Substitutions in a nanobody against an HPF/RaiA family protein

The target is an HPF/RaiA family ribosome-associated protein from Aquimarina.

Target sequence: MEIIFEYHNARSNGYVSSMATKKLKRLIRKYPFIIKSYVFFKEELSLKEKGRGYICGIRLSSPGPLLYASSHNSDLLSALNETIKSLKTQLNKRKSLLHNG

Starting nanobody, numbered sequentially along the chain: QVQLVESGGGLVQAGGSLRLSCAASESLSSFYAMGWFRQAPGPEREFVATINLEDGSLYYRNSVKGRFTISRDNAKNTVYLQMNNMKPEDTAVYYCAALGDSPSNSDTVYWYWGQGTQVTVSS

Predicted complex (target, then binder):
């Protein structure tokens, strides 16, 4: 599967990117109609003092409306986990429209 | 090296039927999923139908539900797409695809692609 990582005003983080890859592997195995993922990481300095300066957004290729989620958190891994949770909810809803069994 | 070979494409009149076959060079148990994508003139391949080989779930693009049926034959390492009541909008190159571990990194997944077979539906 093609995963495109973008870092906006944030240092690249090999551990978080590796975790994103593993979590996306689990999603794609369950929903085998996704062929491409775009993962976006950002540090927002204006939010860091409020403990919410880390942003993760993920867009998945899928038939129908765009599958996208994003979240803010105190660190990139927490933002990633929250974003993945939101995508799972959207994919479960989309599953009933695509699934024939 | 994984190889996927499509067959069964061709020209059909609207309302007609075709059956595509995809023979894999490995056991189907080597993959998490298999199925079909298609590309009309334009930049991206679109999902048509897949089967989750781990749990047997079937997924269809909404516009083909009720007309297309995906199936498998494990003994022949083959996946089929039965296409009935075909429409001109179904005209495309159809690609067999299989989802497995990346050859360079087992922490990632990789879509293996066949070479494609042309399907043309005339009005």
């Amino acid at each position: 599967m093609e995963i495109i990582f973008e870092y906006h005003n944030a240092r690249s983080n090999g551990y978080v990117s590796s975790m994103a890859t593993k979590k996306l592997k689990r999603l794609i195995r369950k929903y085998p109609f996704i062929i491409k993922s775009y993962v976006f990481f950002k540090e927002e300095l204006s939010l860091k003092e409020k403990g919410r300066g880390y942003i993760c957004g993920i867009r998945l290729s899928s038939p129908g409306p765009l599958l996208y989620a994003s979240s803010h958190n105190s660190d990139l891994l927490s933002a990633l986990n929250e974003t993945i949770k939101s995508l799972k909810t959207q994919l479960n809803k989309r599953k009933s429209l695509l699934h024939n069994g | 090296q994984v190889q996927l070979v499509e067959s069964g494409g061709g020209l059909v009149q609207a309302g007609g039927s075709l059956r595509l076959s995809c023979a894999a060079s490995e056991s189907l148990s080597s993959f998490y999923a298999m199925g079909w994508f298609r590309q009309a003139p334009g930049p991206e391949r679109e999902f048509v139908a897949t089967i989750n080989l781990e749990d047997g779930s079937l997924y269809y693009r909404n516009s083909v539900k009720g007309r297309f049926t995906i199936s498998r034959d494990n003994a022949k390492n083959t996946v089929y797409l039965q296409m009935n009541n075909m429409k001109p909008e179904d005209t495309a190159v159809y690609y067999c695809a299989a989802l497995g571990d990346s050859p360079s990194n087992s922490d990632t997944v990789y879509w293996y692609w066949g070479q494609g077979t042309q399907v043309t539906v005339s009005s």

All structures here are computed, as is every verdict on whether binding improves, declines or holds; none is measured.

1. The starting nanobody is the template, the best design so far. Its Y32, in CDR1, lies against target K25 and R29. Its Y59, in CDR2, contacts target P32, F33, K95, L98 and H99 and hydrogen-bonds to the K30 backbone. What does Y32N+Y59I do? Prediction: It is expected to hurt badly, and no reliable complex emerges. Both aromatic rings are gone, so either loss could be responsible.

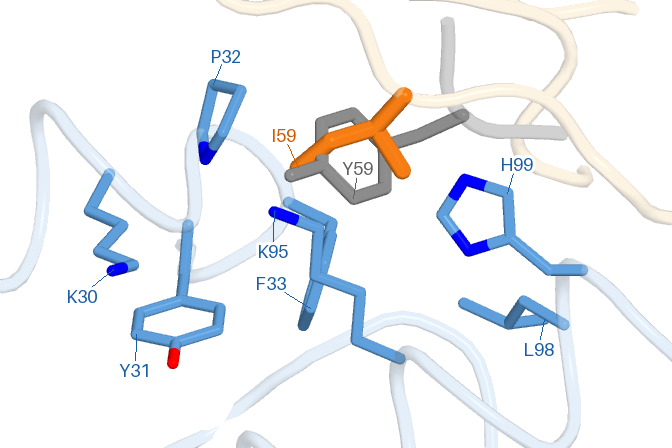
Y59I near target K30, P32, F33, K95, L98 and H99, with the old side chain gray, the new one orange and target residues blue. Only one of the repeated predictions is pictured each time, with dashes for its possible hydrogen bonds; the text follows the consensus of the predictions, so the two can differ.

2. Binder L58, in CDR2, makes a backbone hydrogen bond with target N100, while T108, in CDR3, rests on target T21. How does L58F+T108I compare? Prediction: The mutant scores far below the template. F58 leans on N100 without the backbone bond, and I108 only grazes T21. Binder S57 loses its bond to target H99, and W113 leaves target I35. Disturbed backbone pairing may contribute.

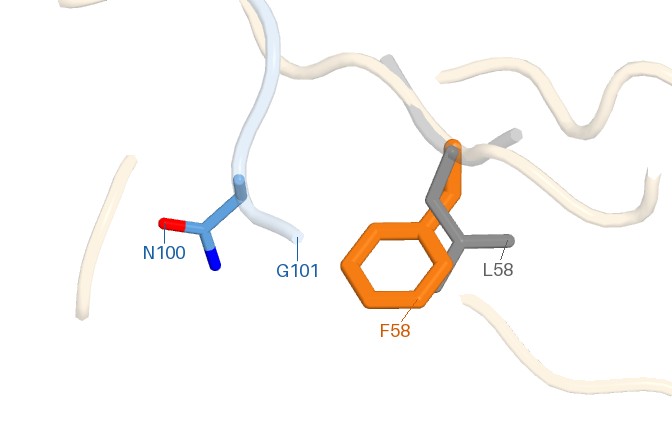
L58F beside target N100 and G101.

3. Binder Y59 lies among target P32, F33 and their neighbors, and D101, in CDR3, forms a salt bridge with target K25. What follows from Y59S+D101K? Prediction: This is expected to be a much weaker binder. The nanobody shifts, S59 reaches only P32, and K101 finds no lasting partner. Binder T50, N52 and S57 lose their hydrogen bonds to the target. Losing the ring and placing a positive charge near a lysine are both plausible costs.

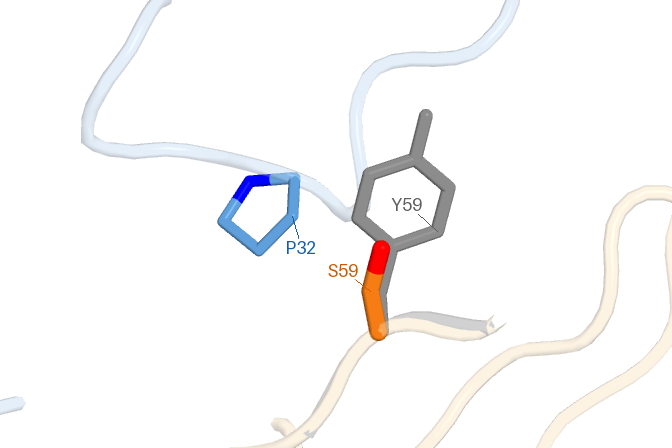
Y59S at target P32, with the old binder superimposed on the new pose.

4. Y59T alone changes the binder residue spanning target P32, F33, K95, L98 and H99. How does it fare? Prediction: The substitution is predicted to be very harmful, leaving no dependable binding pose. Threonine retains a hydroxyl but is probably too short to cover this broad patch.

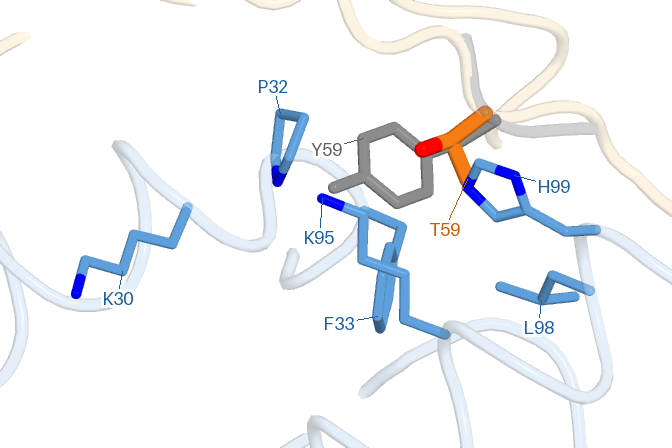
Y59T among target K30, P32, F33, K95, L98 and H99.

5. Binder S57, in CDR2, hydrogen-bonds to target H99, which Y59 also touches. What is the effect of S57G+Y59I? Prediction: The pair scores far below the template, with no convincing complex. Glycine's share is unknown, but the result fits the earlier mutants: even a hydrophobic side chain seems unable to stand in for the ring at 59.

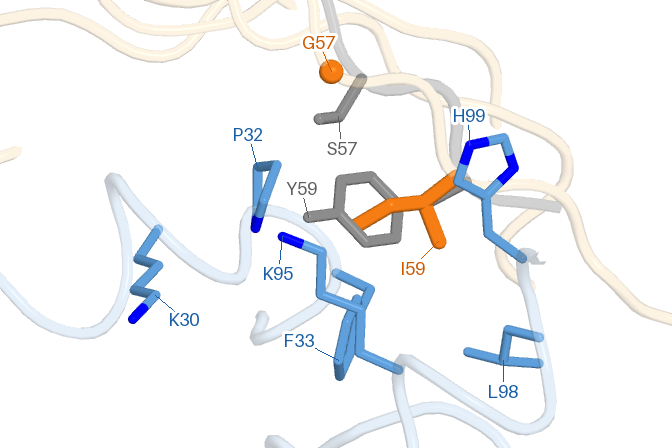
S57G+Y59I near target P32, F33, K95, L98 and H99.

6. In CDR3, the S106 backbone bonds to target K25, while W111 covers target P32 and I35 and bonds to the I34 backbone. What happens with S106G+W111R? Prediction: A much weaker binder is expected, and its placement is uncertain. Arginine may suit that nonpolar surface poorly, and glycine may loosen the loop; their effects cannot be separated.

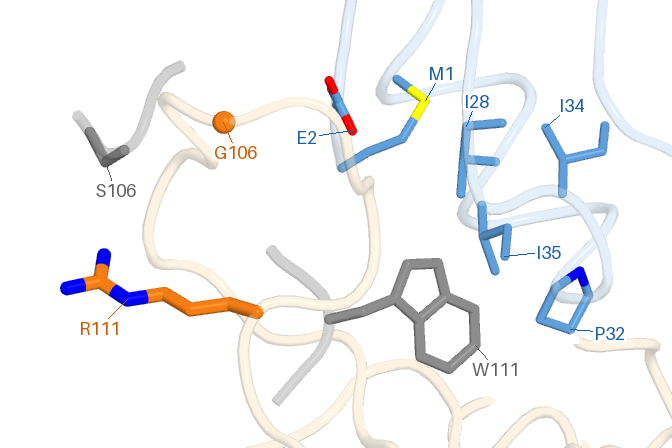
S106G+W111R superimposed on the earlier pose, near target E2, I28, P32, I34 and I35.

7. Binder T50, in CDR2, touches target P32 and bonds to its backbone, and S57 bonds to target H99. What does T50V+S57F do? Prediction: It is expected to help, and becomes the template. V50 stays against P32, and F57 lies on target K95 and H99. Binder N52 gains contact with P32, and the L58 backbone bonds to H99. Added nonpolar contact apparently outweighs the losses, which include both original hydrogen bonds, the Y59 bond to target K30, and the contacts of W111 with P32 and W113 with target I35.

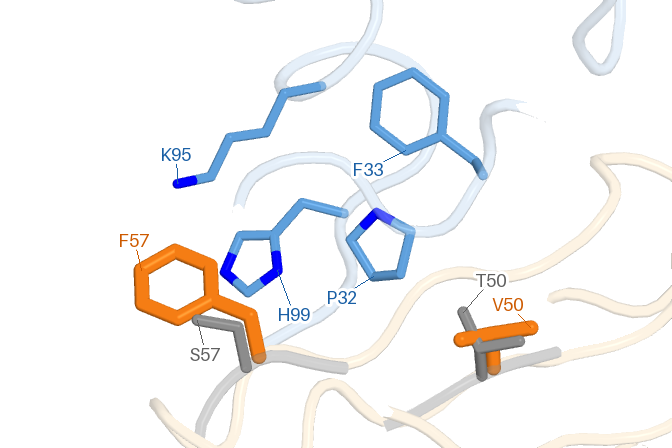
T50V+S57F with target P32, F33, K95 and H99.

8. Binder Y59 still touches target P32, F33, K95, L98 and H99. How does Y59F, which removes its hydroxyl, compare? Prediction: It scores below the template. F59 keeps the same partners, so the contacts do not explain the decline. The milder penalty than for threonine suggests that the ring supplies much of tyrosine's value.

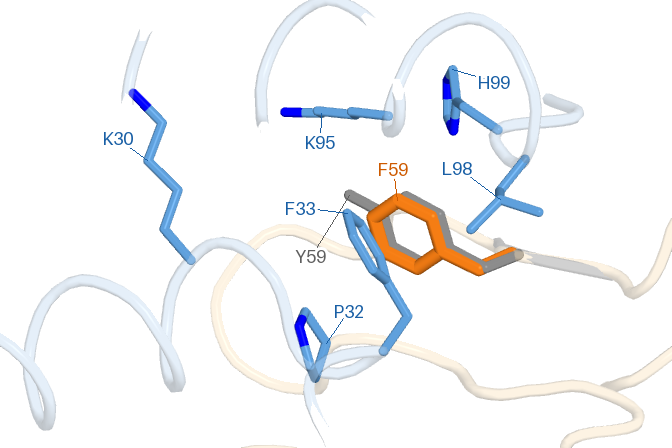
Y59F among target K30, P32, F33, K95, L98 and H99.

9. The backbone of binder L58 bonds to target H99 and N100. What comes of L58I? Prediction: The substitution is predicted to be harmless but no improvement, so the template keeps leucine. Both bonds persist, as is reasonable for main-chain interactions when the side chain changes so little.

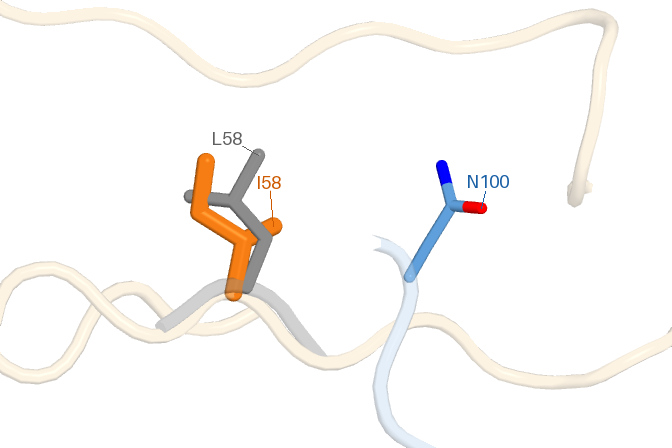
L58I beside target N100.

10. In CDR2, N52 bonds to the target R29 backbone and touches target P32, while F57 rests on target K95 and H99. How does N52Y+F57D fare? Prediction: It is expected to hurt severely, and no trustworthy pose is found. Tyrosine may crowd the space that asparagine fits, while aspartate gives up the ring's broad contact, even if its charge might complement K95.

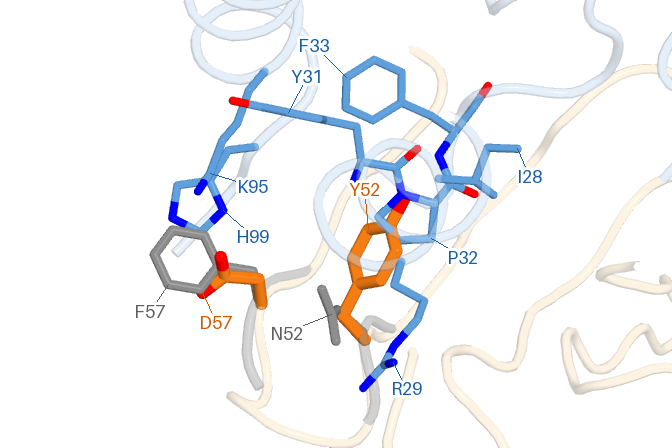
N52Y+F57D superimposed on the earlier pose, near target R29, P32, K95 and H99.

11. Binder Y32 lies along target K25 and R29, and Y110, in CDR3, just brushes target M1. What is the effect of Y32E+Y110V? Prediction: The mutant scores far below the template and has no well-defined pose. Glutamate looks suited to two basic neighbors, but a ring against their long hydrocarbon stems may matter more. Y110 could also be supporting its own loop.

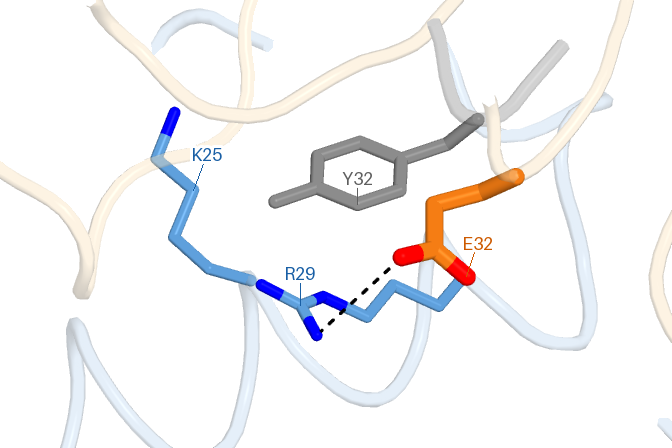
Y32E beside target K25 and R29.

12. Binder F57 contacts target K95 and H99, and L58 bonds through its backbone to target H99 and N100. What follows from F57W+L58R? Prediction: This is expected to be a stronger binder, and it becomes the template. Both positions keep their interactions. Framework K65 gains a bond to the H99 backbone, while T108 leaves target T21. The larger ring may cover K95 and H99 better, though arginine could equally contribute.

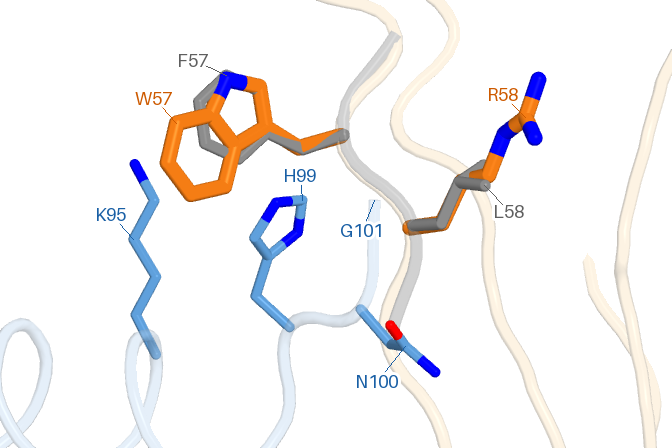
F57W+L58R with target K95, H99, N100 and G101.

13. Binder Y32 now hydrogen-bonds to target K25 as well as lying against it and R29. Binder L99, in CDR3, touches target I28. What does Y32R+L99T do? Prediction: The pair is predicted to be very harmful, with no credible complex. R32 would face two positive residues, and threonine may be too short to reach I28; either could account for it.

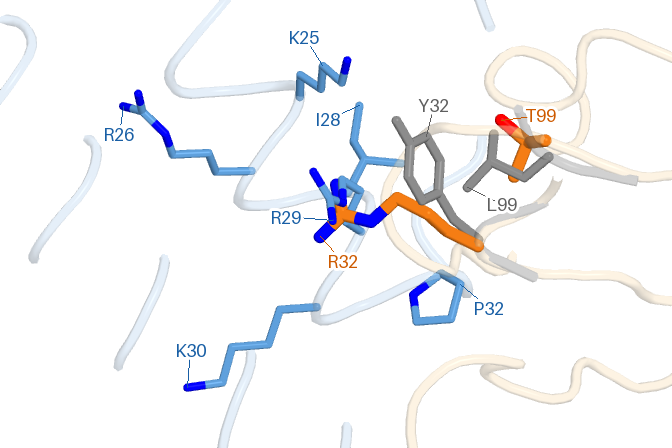
Y32R+L99T superimposed on the earlier pose, near target K25, I28, R29 and P32.

14. Binder Y32 engages target K25 and R29, while D107, in CDR3, rests on target K22. How does Y32F+D107G compare? Prediction: It scores below the template. F32 holds only R29, G107 scarcely reaches target T21 and K25, and binder S106 loses its backbone bond to K25. Removing the hydroxyl and making the loop more flexible may each weaken the hold on this helix.

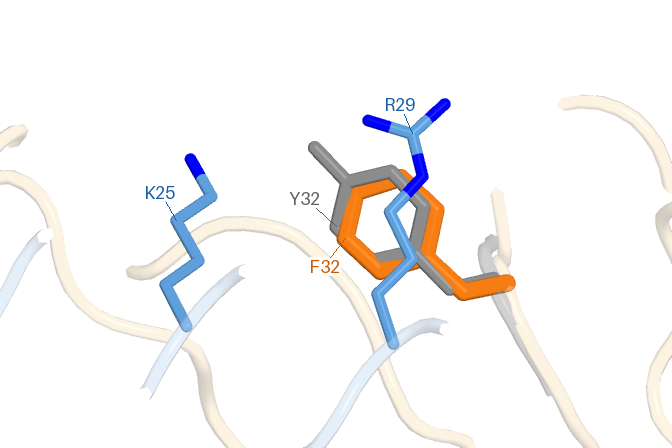
Y32F beside target K25 and R29.

15. Binder L99 makes a nonpolar contact with target I28. What happens with L99R? Prediction: The substitution is predicted to be helpful and joins the template. R99 keeps the I28 contact, forms a salt bridge with target E2, and bonds to the backbones of target I34 and I35. Binder V109 and W111 also engage E2, and F47 reaches I35, although A33, D107 and W111 leave target P32, K22 and M1, respectively. Arginine's stem probably does leucine's job while its charged tip reaches new polar partners.

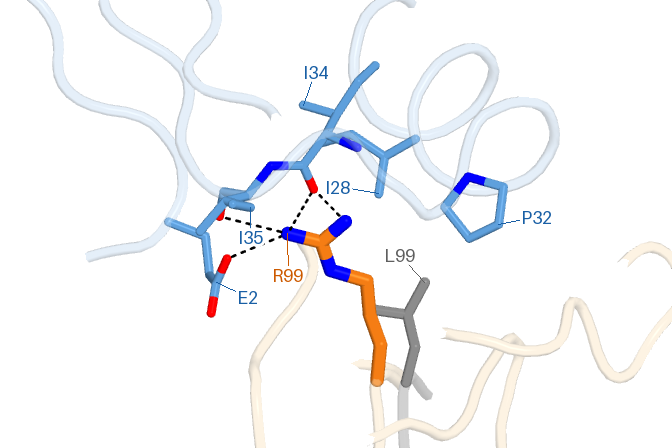
L99R with target E2, I28, P32, I34 and I35.

16. Binder V50 sits against target P32, and R99 links target E2, I28, I34 and I35. What is the effect of V50I+R99Q? Prediction: It is expected to hurt, so the template stands. I50 still touches P32, but Q99 exchanges all of arginine's partners for contact and a backbone bond with P32. Binder F47 leaves target F33 and I35, and V109 leaves E2, while A33, K65 and D107 regain contacts. The lost arginine network is a likely cause, though extra bulk at 50 may contribute.

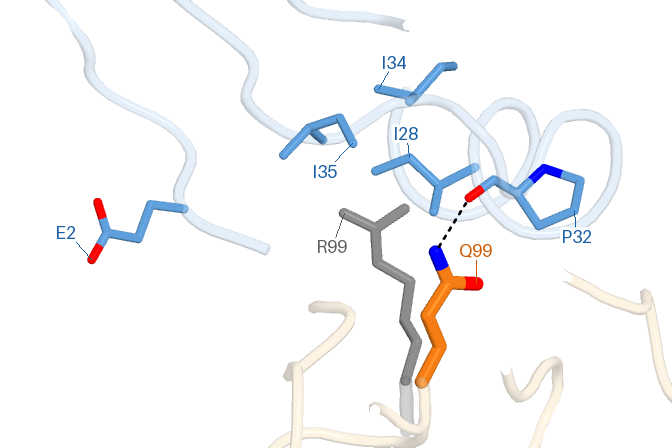
R99Q near target E2, I28, P32, I34 and I35.

The best design is the mutant from problem 15, carrying T50V+S57W+L58R+L99R. It scores far above the starting nanobody, and its interface is modelled with confidence.

Final sequence: QVQLVESGGGLVQAGGSLRLSCAASESLSSFYAMGWFRQAPGPEREFVAVINLEDGWRYYRNSVKGRFTISRDNAKNTVYLQMNNMKPEDTAVYYCAARGDSPSNSDTVYWYWGQGTQVTVSS

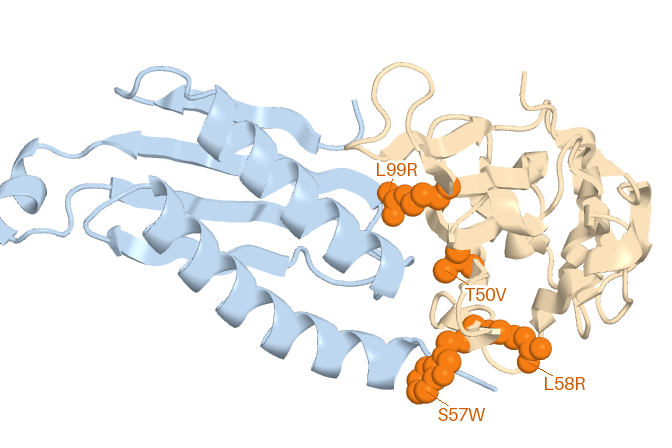
The final complex, with the target pale blue, the binder pale orange and the side chains that differ from the start as orange spheres.

For this target, the predictions favor aromatic rings against its proline and long basic side chains. Binder 59 is best as tyrosine, covering target P32, F33, K95, L98 and H99. Binder Y32 suits target K25 and R29, and a large ring at 57 suits target K95 and H99. Valine at 50 fits against target P32, though the evidence for 32, 50 and 57 comes only from paired substitutions. Position 58 works through its backbone and accommodates leucine, isoleucine or arginine.

Charge is favored where it has a partner. The clearest case is binder R99, reaching past target I28 to E2 and the I34 and I35 backbones. Binder E54 and D101 retain their salt bridges to target R29 and K25, while N52 bonds to the R29 backbone and W111 engages target E2 and I35.

The predictions argue most directly against shrinking binder Y59 or removing its hydroxyl. Less certainly, they discourage replacing the rings at 32, 57 or 111 with charged residues, adding bulk at 52, reversing the charge at 101, or putting a shorter, neutral polar side chain at 99.